Substitutions in a nanobody designed against an ABM domain-containing protein

The starting design was a 118-residue nanobody, modelled against a largely helical face of its target, an ABM domain-containing protein. Nothing was assayed: all structures and effects on binding were computed.

Target sequence: MIIIEGTVRVPPERIEAARPAMETMIRASRAEDGCLDYAYSLDVLDPGLVRVTERWESREALKAHFDTPHMAAWRAEFAGLGITDRSLRLYESEPEPI

Starting nanobody sequence: EVQLVESGGGLVQPGGSLTLSCAASGSISSILVAAWYRQAPGKKRELVAGIFSTGRTYYADSVKGRFTISRDNAKNSVYLQMNSLRAEDTAVYYCAVILNKPKSKFHWGQGTLVTVSS

Here is the predicted structure of the unmutated complex.
Amino acid sequence: MIIIEGTVRVPPERIEAARPAMETMIRASRAEDGCLDYAYSLDVLDPGLVRVTERWESREALKAHFDTPHMAAWRAEFAGLGITDRSLRLYESEPEPI
Amino acid sequence: EVQLVESGGGLVQPGGSLTLSCAASGSISSILVAAWYRQAPGKKRELVAGIFSTGRTYYADSVKGRFTISRDNAKNSVYLQMNSLRAEDTAVYYCAVILNKPKSKFHWGQGTLVTVSS
Repeated sequence: MIIIEGTVRVPPERIEAARPAMETMIRASRAEDGCLDYAYSLDVLDPGLVRVTERWESREALKAHFDTPHMAAWRAEFAGLGITDRSLRLYESEPEPI
Repeated sequence: EVQLVESGGGLVQPGGSLTLSCAASGSISSILVAAWYRQAPGKKRELVAGIFSTGRTYYADSVKGRFTISRDNAKNSVYLQMNSLRAEDTAVYYCAVILNKPKSKFHWGQGTLVTVSS
């Protein structure tokens, strides 16, 4: 299982303006083959911090994700929405129940 | 059930133009994303252009300025206007659609061949 996690920064006053683009990205990504989970979450203590969580079946599925039209559209929104400080990491691991 | 039918492919000389069409049929939720991909012989399928529910568009660098994607929601159709065609544009072109609903999948057309040759 491939796990992507990290953060991006969105000016708090632009979060609502960013919502349609985020929703498009999330819904489109969840429709991809090999996408197990895709989510953006607001940090309750830091209003400008958006946490990103993705789970993919394989590296091949993740590579295909980078070549999608919704990825291109999402990247194109960054300047206009003030999205900065993108810091994401990849982990390859298997989940264990707690 | 959604079906996508591409048309408009064919043989054209360099510098020529073609318009590809992709008609969606069946019960259609609104289109979240529509795109054209192409695959040349021996190459990986590549994204050419995309259009979103917001009206925003995306183009690969190799086609920017020459190709225009558009859609007509009343006709459930997506178009690719291809101008100033070059030999490297020769490929099978595929229409792809993601519907605006939870757990949607990519829907793919069968492909239409574009050949650019003297």

Numbering ran sequentially along each chain, with no antibody scheme. The binder's Val33 and Ala35 in CDR1, Leu47 in the framework and Phe52 in CDR2 gathered around target Pro69. From CDR2, Tyr58 rested on target Ala72 and Arg56 formed a salt bridge with target Glu77. Leu32 of CDR1 lay against target Arg27 and Ala28, while in CDR3, Ile98 met target Ala28 and Phe106 met target His70. Each step made one substitution in the template, the best design up to that point.

The first step changed binder Phe52 to His, replacing a ring that lay against target Pro69, His70 and Ala73. Predicted binding went down relative to the template. The variant could not be placed reliably, so any reason was an inference, but a smaller, polar ring probably suited this largely nonpolar patch less well. Phe52 stayed.

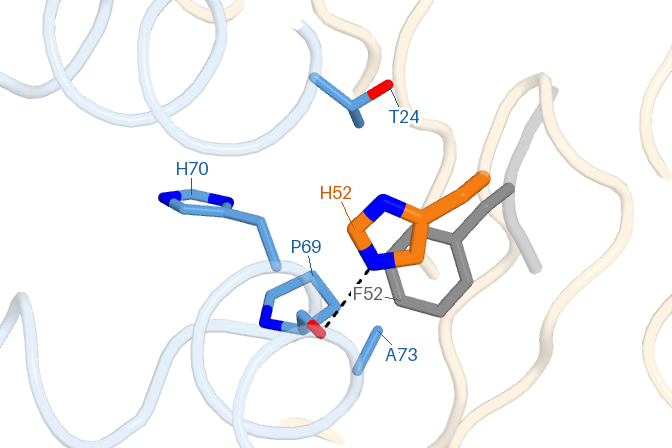
Phe52 to His, with the old side chain in gray, the new one in orange, and target Thr24, Pro69, His70 and Ala73 in blue. Each close-up shows one of several predicted models, with close polar atoms joined by dashes; some don't hold up in repeat predictions, and the text doesn't count them.

Binder Tyr58, which rested on target Ala72, was next changed to Trp. Computed binding afterwards was about the same. The indole also lay on Ala72, suggesting that either aromatic face could cover that small side chain. The template kept Tyr58.

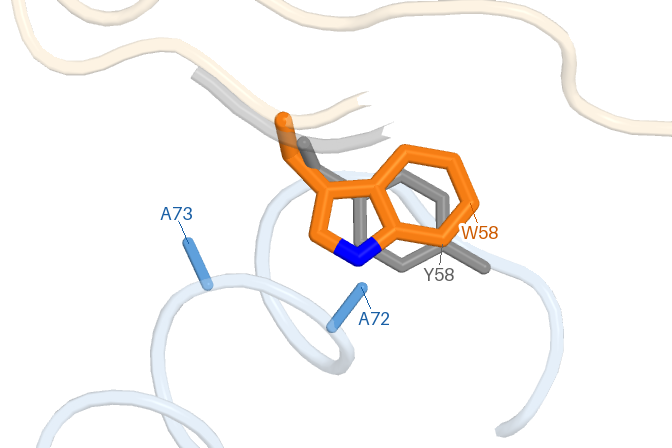
Tyr58 to Trp, with target Ala72 and Ala73.

Phe52 to Tyr added a hydroxyl to the binder ring that touched target Pro69, His70 and Ala73. Checked in silico, it looked like a downgrade and was set aside. No dependable pose emerged. As with histidine, the likely cost was a polar group where the target favored plain hydrocarbon.

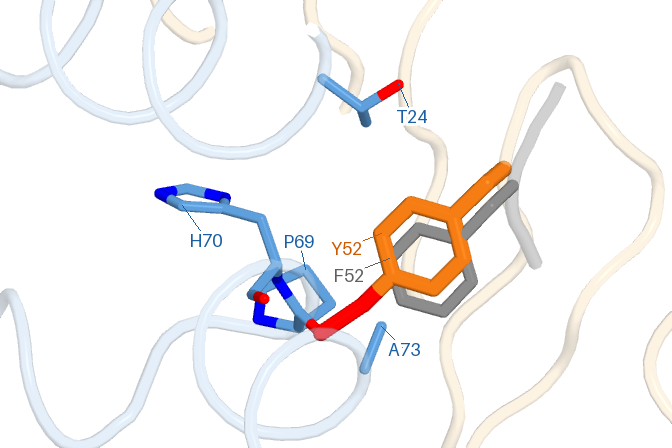
Phe52 to Tyr, with target Thr24, Pro69, His70 and Ala73.

Thr54 to Asn altered a CDR2 residue that had no consistent contact with the target. Set against the template, this variant was predicted to be a stronger binder. Asn54 formed a hydrogen bond to target Thr24, probably because its amide reached farther than the threonine hydroxyl. The variant became the template.

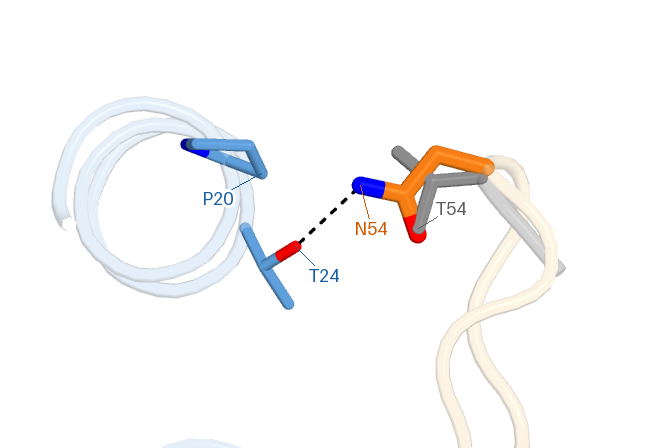
Thr54 to Asn, with target Pro20 and Thr24 and the old binder laid onto the new pose.

Ser104 to Arg fell in CDR3, where the serine's backbone was hydrogen-bonded to the backbone of target Ala31 and Asp33. The predicted change in binding was a decrease. Arg104 leaned on Ala31 but lacked the backbone bonds, as though its bulk kept the two chains from pairing. Ser104 was retained.

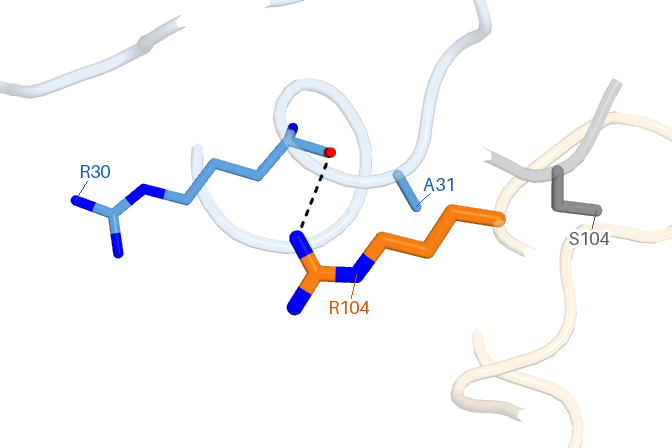
Ser104 to Arg, with target Arg30 and Ala31.

Ser104 to Gly removed the side chain from the same backbone-paired position. Modelled binding fell below that of the template, which stayed unchanged. Gly104 only grazed target Ala31, Glu32 and Asp33, although binder Ile98 gained contact with target Ala31 and binder Asn100 bonded to target Arg27. Glycine's flexibility may have loosened the loop shape needed for pairing.

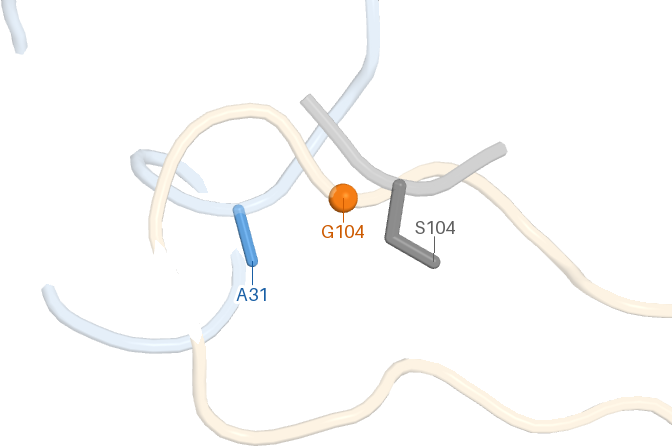
Ser104 to Gly, with target Ala31.

Val33 to Ala shortened a CDR1 side chain that pressed on target Pro69. Predicted binding afterwards was far weaker. Ala33 made no lasting contact with the target, which suggested that valine's methyl groups were needed to fill the space beside the proline ring. Val33 stayed.

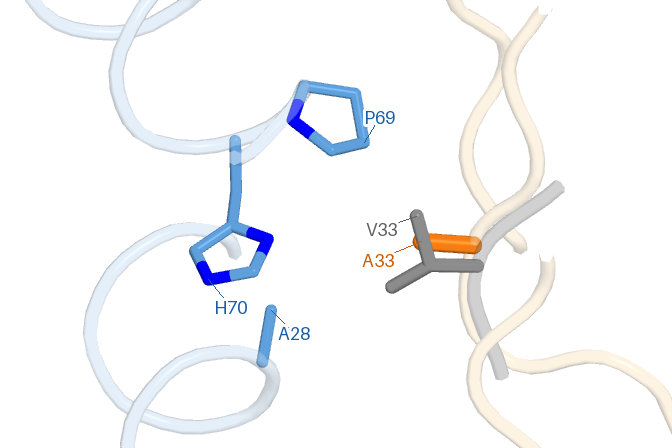
Val33 to Ala, with target Ala28, Pro69 and His70.

Phe106 to Tyr modified a CDR3 ring that, in this template, lay on target Thr68 and Pro69. In silico it looked like a wash. Tyr106 kept those contacts and added packing and a hydrogen bond with target His70. Elsewhere, binder Val33 and Phe52 lost contact with target Pro69, while binder Tyr37 traded a bond to the backbone of target Asp67 for packing on that proline. Gains and losses plausibly cancelled, and Phe106 remained.

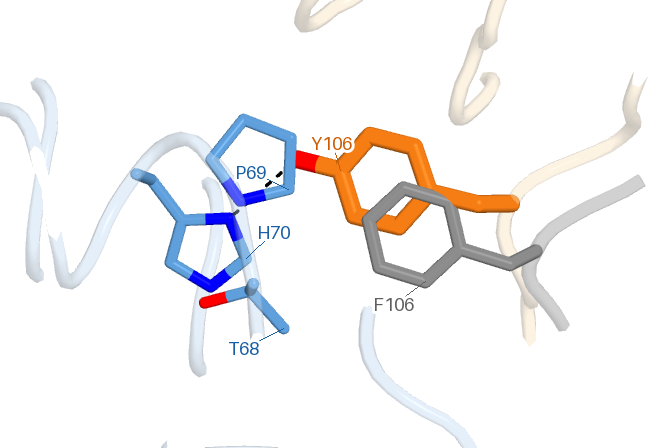
Phe106 to Tyr, with target Thr68, Pro69 and His70.

Phe52 to Thr replaced the CDR2 ring that now spanned target Thr24, Pro69, His70 and Ala73. The variant was predicted to be a weaker binder than the template and was dropped. Thr52 reached only Thr24, and the nanobody shifted. Binder Leu32, Ile98 and Asn100 found new contacts, but binder Asn54 lost its hydrogen bond. All three replacements pointed to a need for a large, nonpolar ring here.

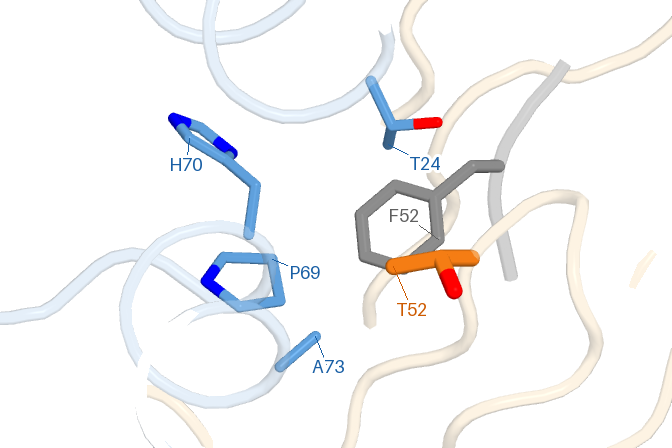
Phe52 to Thr, with target Thr24, Pro69, His70 and Ala73.

Ala35 to Leu enlarged a CDR1 residue whose methyl group met target Pro69. The computed change in binding was a large decrease. The complex had no trustworthy arrangement. Most likely there was little room beside the proline, and leucine held the surfaces apart. Ala35 was kept.

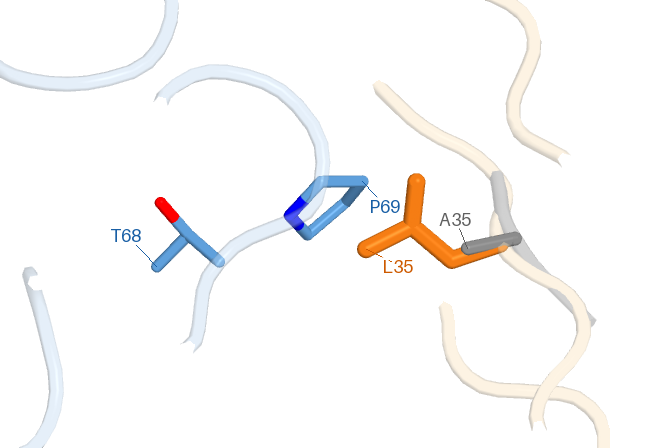
Ala35 to Leu, with target Thr68 and Pro69 and the variant laid onto the earlier pose.

Val33 to Gln put a longer, polar side chain at another binder position touching target Pro69. Predicted binding dropped far below that of the template, which kept valine. The variant's placement was uncertain. Taken with alanine, the result suggested that this site needed both valine's size and its nonpolar character.

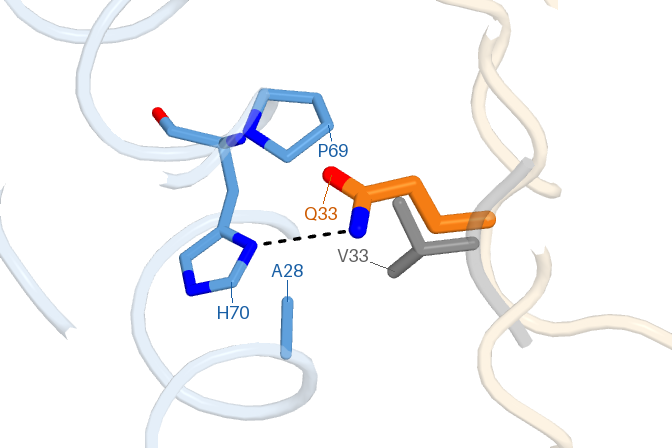
Val33 to Gln, with target Ala28, Pro69 and His70.

Ile98 to Trp changed a CDR3 residue that, in this template, only brushed target Ala31, Glu32 and His70. Binding afterwards was computed to be far weaker, and Ile98 stayed. No convincing pose was found. Light contact evidently did not mean spare room, and the indole was probably too bulky.

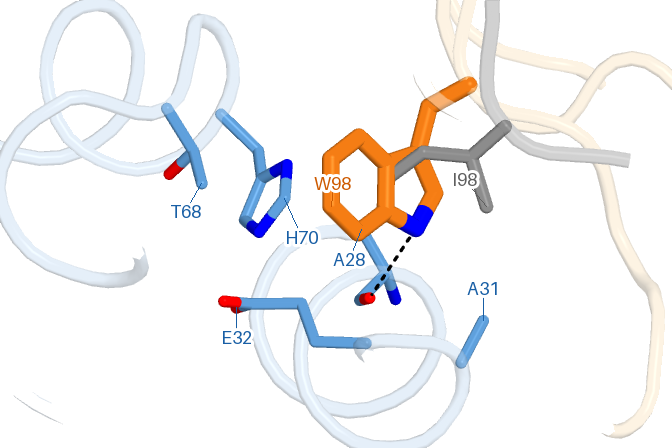
Ile98 to Trp, with target Ala28, Ala31, Glu32, Thr68 and His70.

Tyr58 to Leu removed the CDR2 ring that now lay along target Ala72, Ala73 and Ala76. Checked computationally, it looked like a downgrade. Leu58 met target Pro69 instead, and the binder moved, gaining contacts through its Ile98 and Asn100 but losing the bonds from Asn54 to target Thr24 and from Ser104 to target Ala31. Since tryptophan had been tolerated, this alanine-rich surface seemed to prefer a broad aromatic face. Tyr58 was retained.

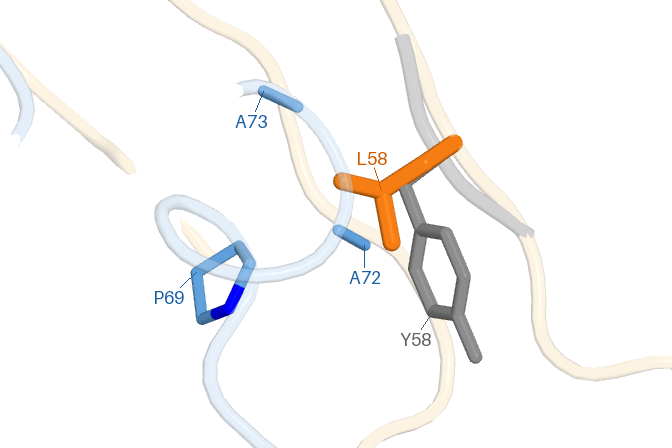
Tyr58 to Leu, with target Pro69, Ala72 and Ala73 and the old binder laid onto the new pose.

Lys103 to Arg exchanged one positive side chain for another in CDR3, where lysine formed a salt bridge with target Glu57. Set against the template, the variant was a stronger predicted binder. Arg103 made the same bridge, so the contacts alone did not explain the gain, though its broader guanidinium group may have engaged the acidic surface better. This variant, carrying Asn54 and Arg103, became the template.

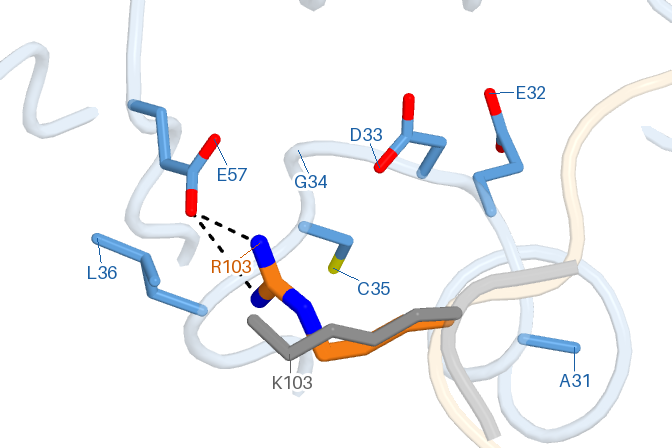
Lys103 to Arg, with target Ala31 through Leu36 and Glu57.

Ser104 to Asp placed a negative charge on the binder residue paired with the backbone of target Ala31 and Asp33. The modelled effect was a decrease in binding. Asp104 merely skimmed target Arg30 and Ala31, and the binder settled differently, its Leu47 gaining contact with target Asp67 and its Asn54 losing the bond to target Thr24. Repulsion from target Glu32 and Asp33 may have disrupted the pairing. Ser104 stayed.

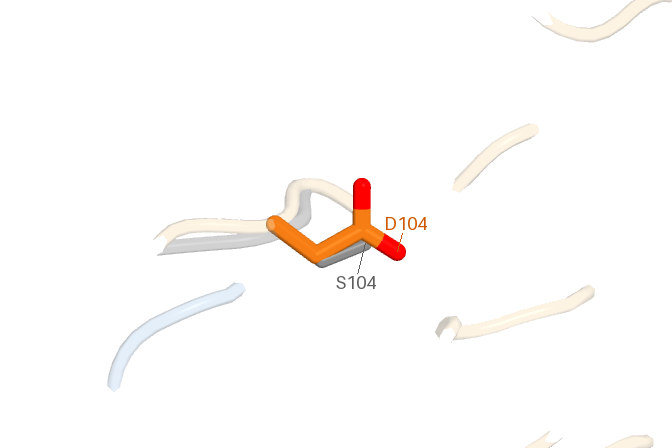
Ser104 to Asp, with the old binder laid onto the new pose and no target residue near enough to draw.

Ile98 to Leu moved the branch point of the CDR3 side chain that lightly touched target Ala31, Glu32 and His70. Predicted binding afterwards was stronger. Leu98 still made only glancing contacts, now including target Ala28. Elsewhere, binder Asn54 gained a hydrogen bond to the backbone of target Pro20, binder Arg103 settled against target Asp33, and binder Tyr37 exchanged its bond to target Asp67 for packing on target Pro69. Reshaping the side chain without adding bulk perhaps let the whole interface seat better. Leu98 joined the template.

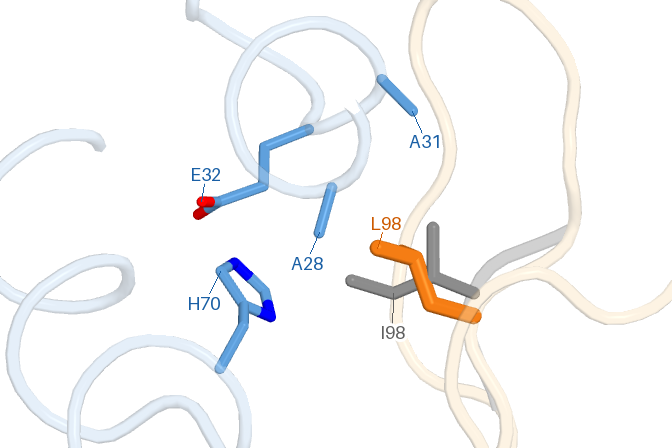
Ile98 to Leu, with target Ala28, Ala31, Glu32 and His70.

Ser104 to Pro introduced a ring into the binder backbone where it paired with target Ala31 and Asp33. In silico this looked like a severe downgrade, and it was not kept. The variant could not be positioned with confidence. Proline has no backbone NH to donate and restricts loop geometry, either of which could have prevented the pairing.

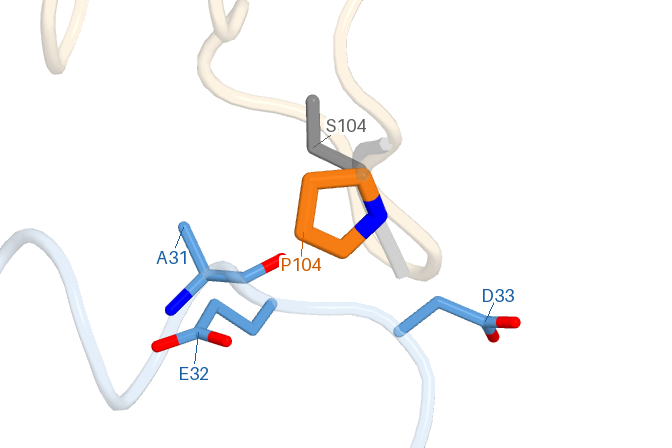
Ser104 to Pro, with target Ala31, Glu32 and Asp33 and the variant laid onto the earlier pose.

Ser104 to Ala removed only the hydroxyl from that backbone-paired residue. The variant was predicted to bind about as well as the template, which kept serine. Ala104 preserved the backbone bonds to target Ala31 and Asp33. The hydroxyl therefore seemed dispensable, provided the residue stayed small, uncharged and able to hold the same backbone shape.

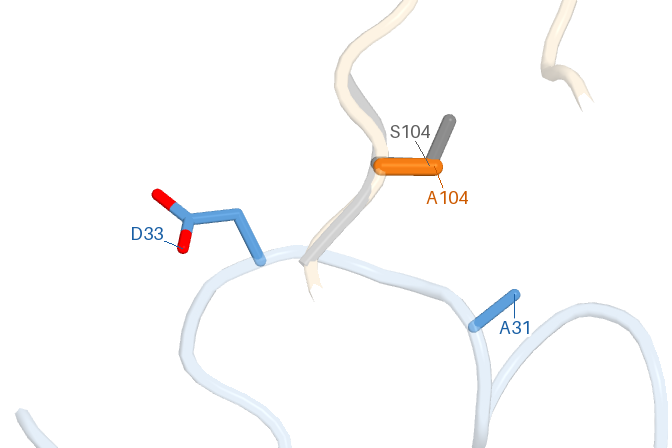
Ser104 to Ala, with target Ala31 and Asp33.

Arg103 to Asn replaced a CDR3 residue that by now formed salt bridges with target Asp33 and Glu57 and a backbone hydrogen bond with target Ala31. The predicted change in binding was a decrease. Asn103 held no steady contact, and the nanobody shifted, losing the bond from its Asn54 to target Pro20 and bringing its Lys44 near the like charge of target Lys63. A short, neutral amide presumably lacked the reach and charge shared by lysine and arginine. Arg103 stayed.

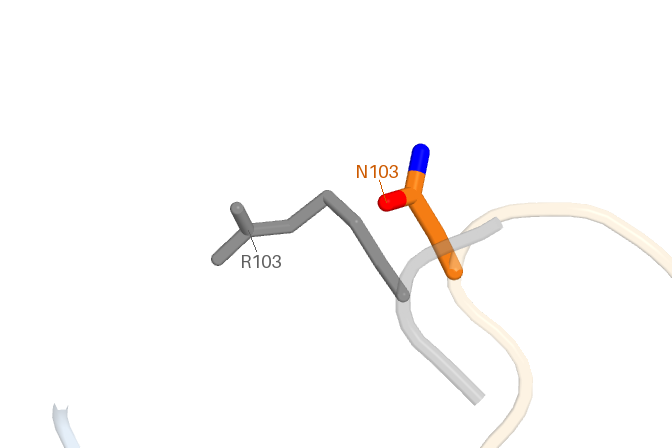
Arg103 to Asn, with the old binder laid onto the new pose and no target residue near enough to draw.

The best design in the series combined Thr54 to Asn, Lys103 to Arg and Ile98 to Leu. Its predicted binding ranked far above that of the starting design, and its interface was modelled with confidence.

Final nanobody sequence: EVQLVESGGGLVQPGGSLTLSCAASGSISSILVAAWYRQAPGKKRELVAGIFSNGRTYYADSVKGRFTISRDNAKNSVYLQMNSLRAEDTAVYYCAVLLNKPRSKFHWGQGTLVTVSS

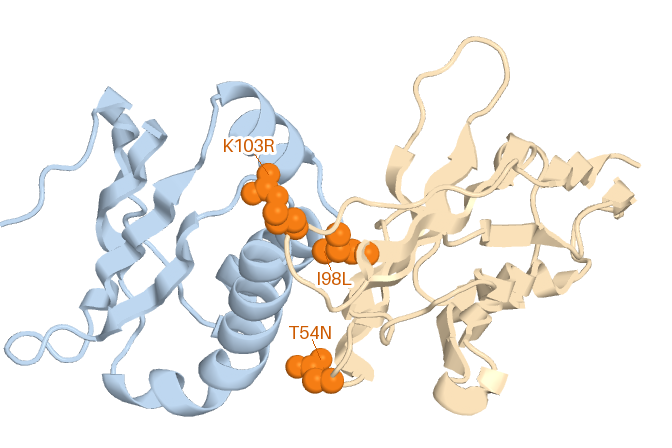
The whole final complex, with the target in pale blue, the binder in pale orange, and the side chains that differ from the start as orange spheres.

Overall, the predictions favored a closely fitted, nonpolar surface around target Pro69 and His70. On the binder this meant a compact branched side chain at Val33, a very small one at Ala35 and a plain aromatic ring at Phe52, supported by Tyr37, Leu47 and either Phe or Tyr at position 106. In CDR2 they also favored Tyr or Trp at position 58 over the target's alanines, and Asn54 for hydrogen bonds to target Pro20 and Thr24. In CDR3 they favored Leu at position 98, a long positive side chain at 103, preferably Arg, facing target Asp33 and Glu57, and Ser or Ala at 104 to preserve backbone pairing. Binder Arg56 and Lys105 formed salt bridges with target Glu77 and Asp33, respectively, but were never varied.

The predictions weighed most heavily against added bulk at binder positions 35 and 98, a smaller or polar residue at 33, and proline at 104. They also disfavored polar replacements at 52, loss of the ring at 58, a short neutral residue at 103, and glycine or a charged side chain at 104.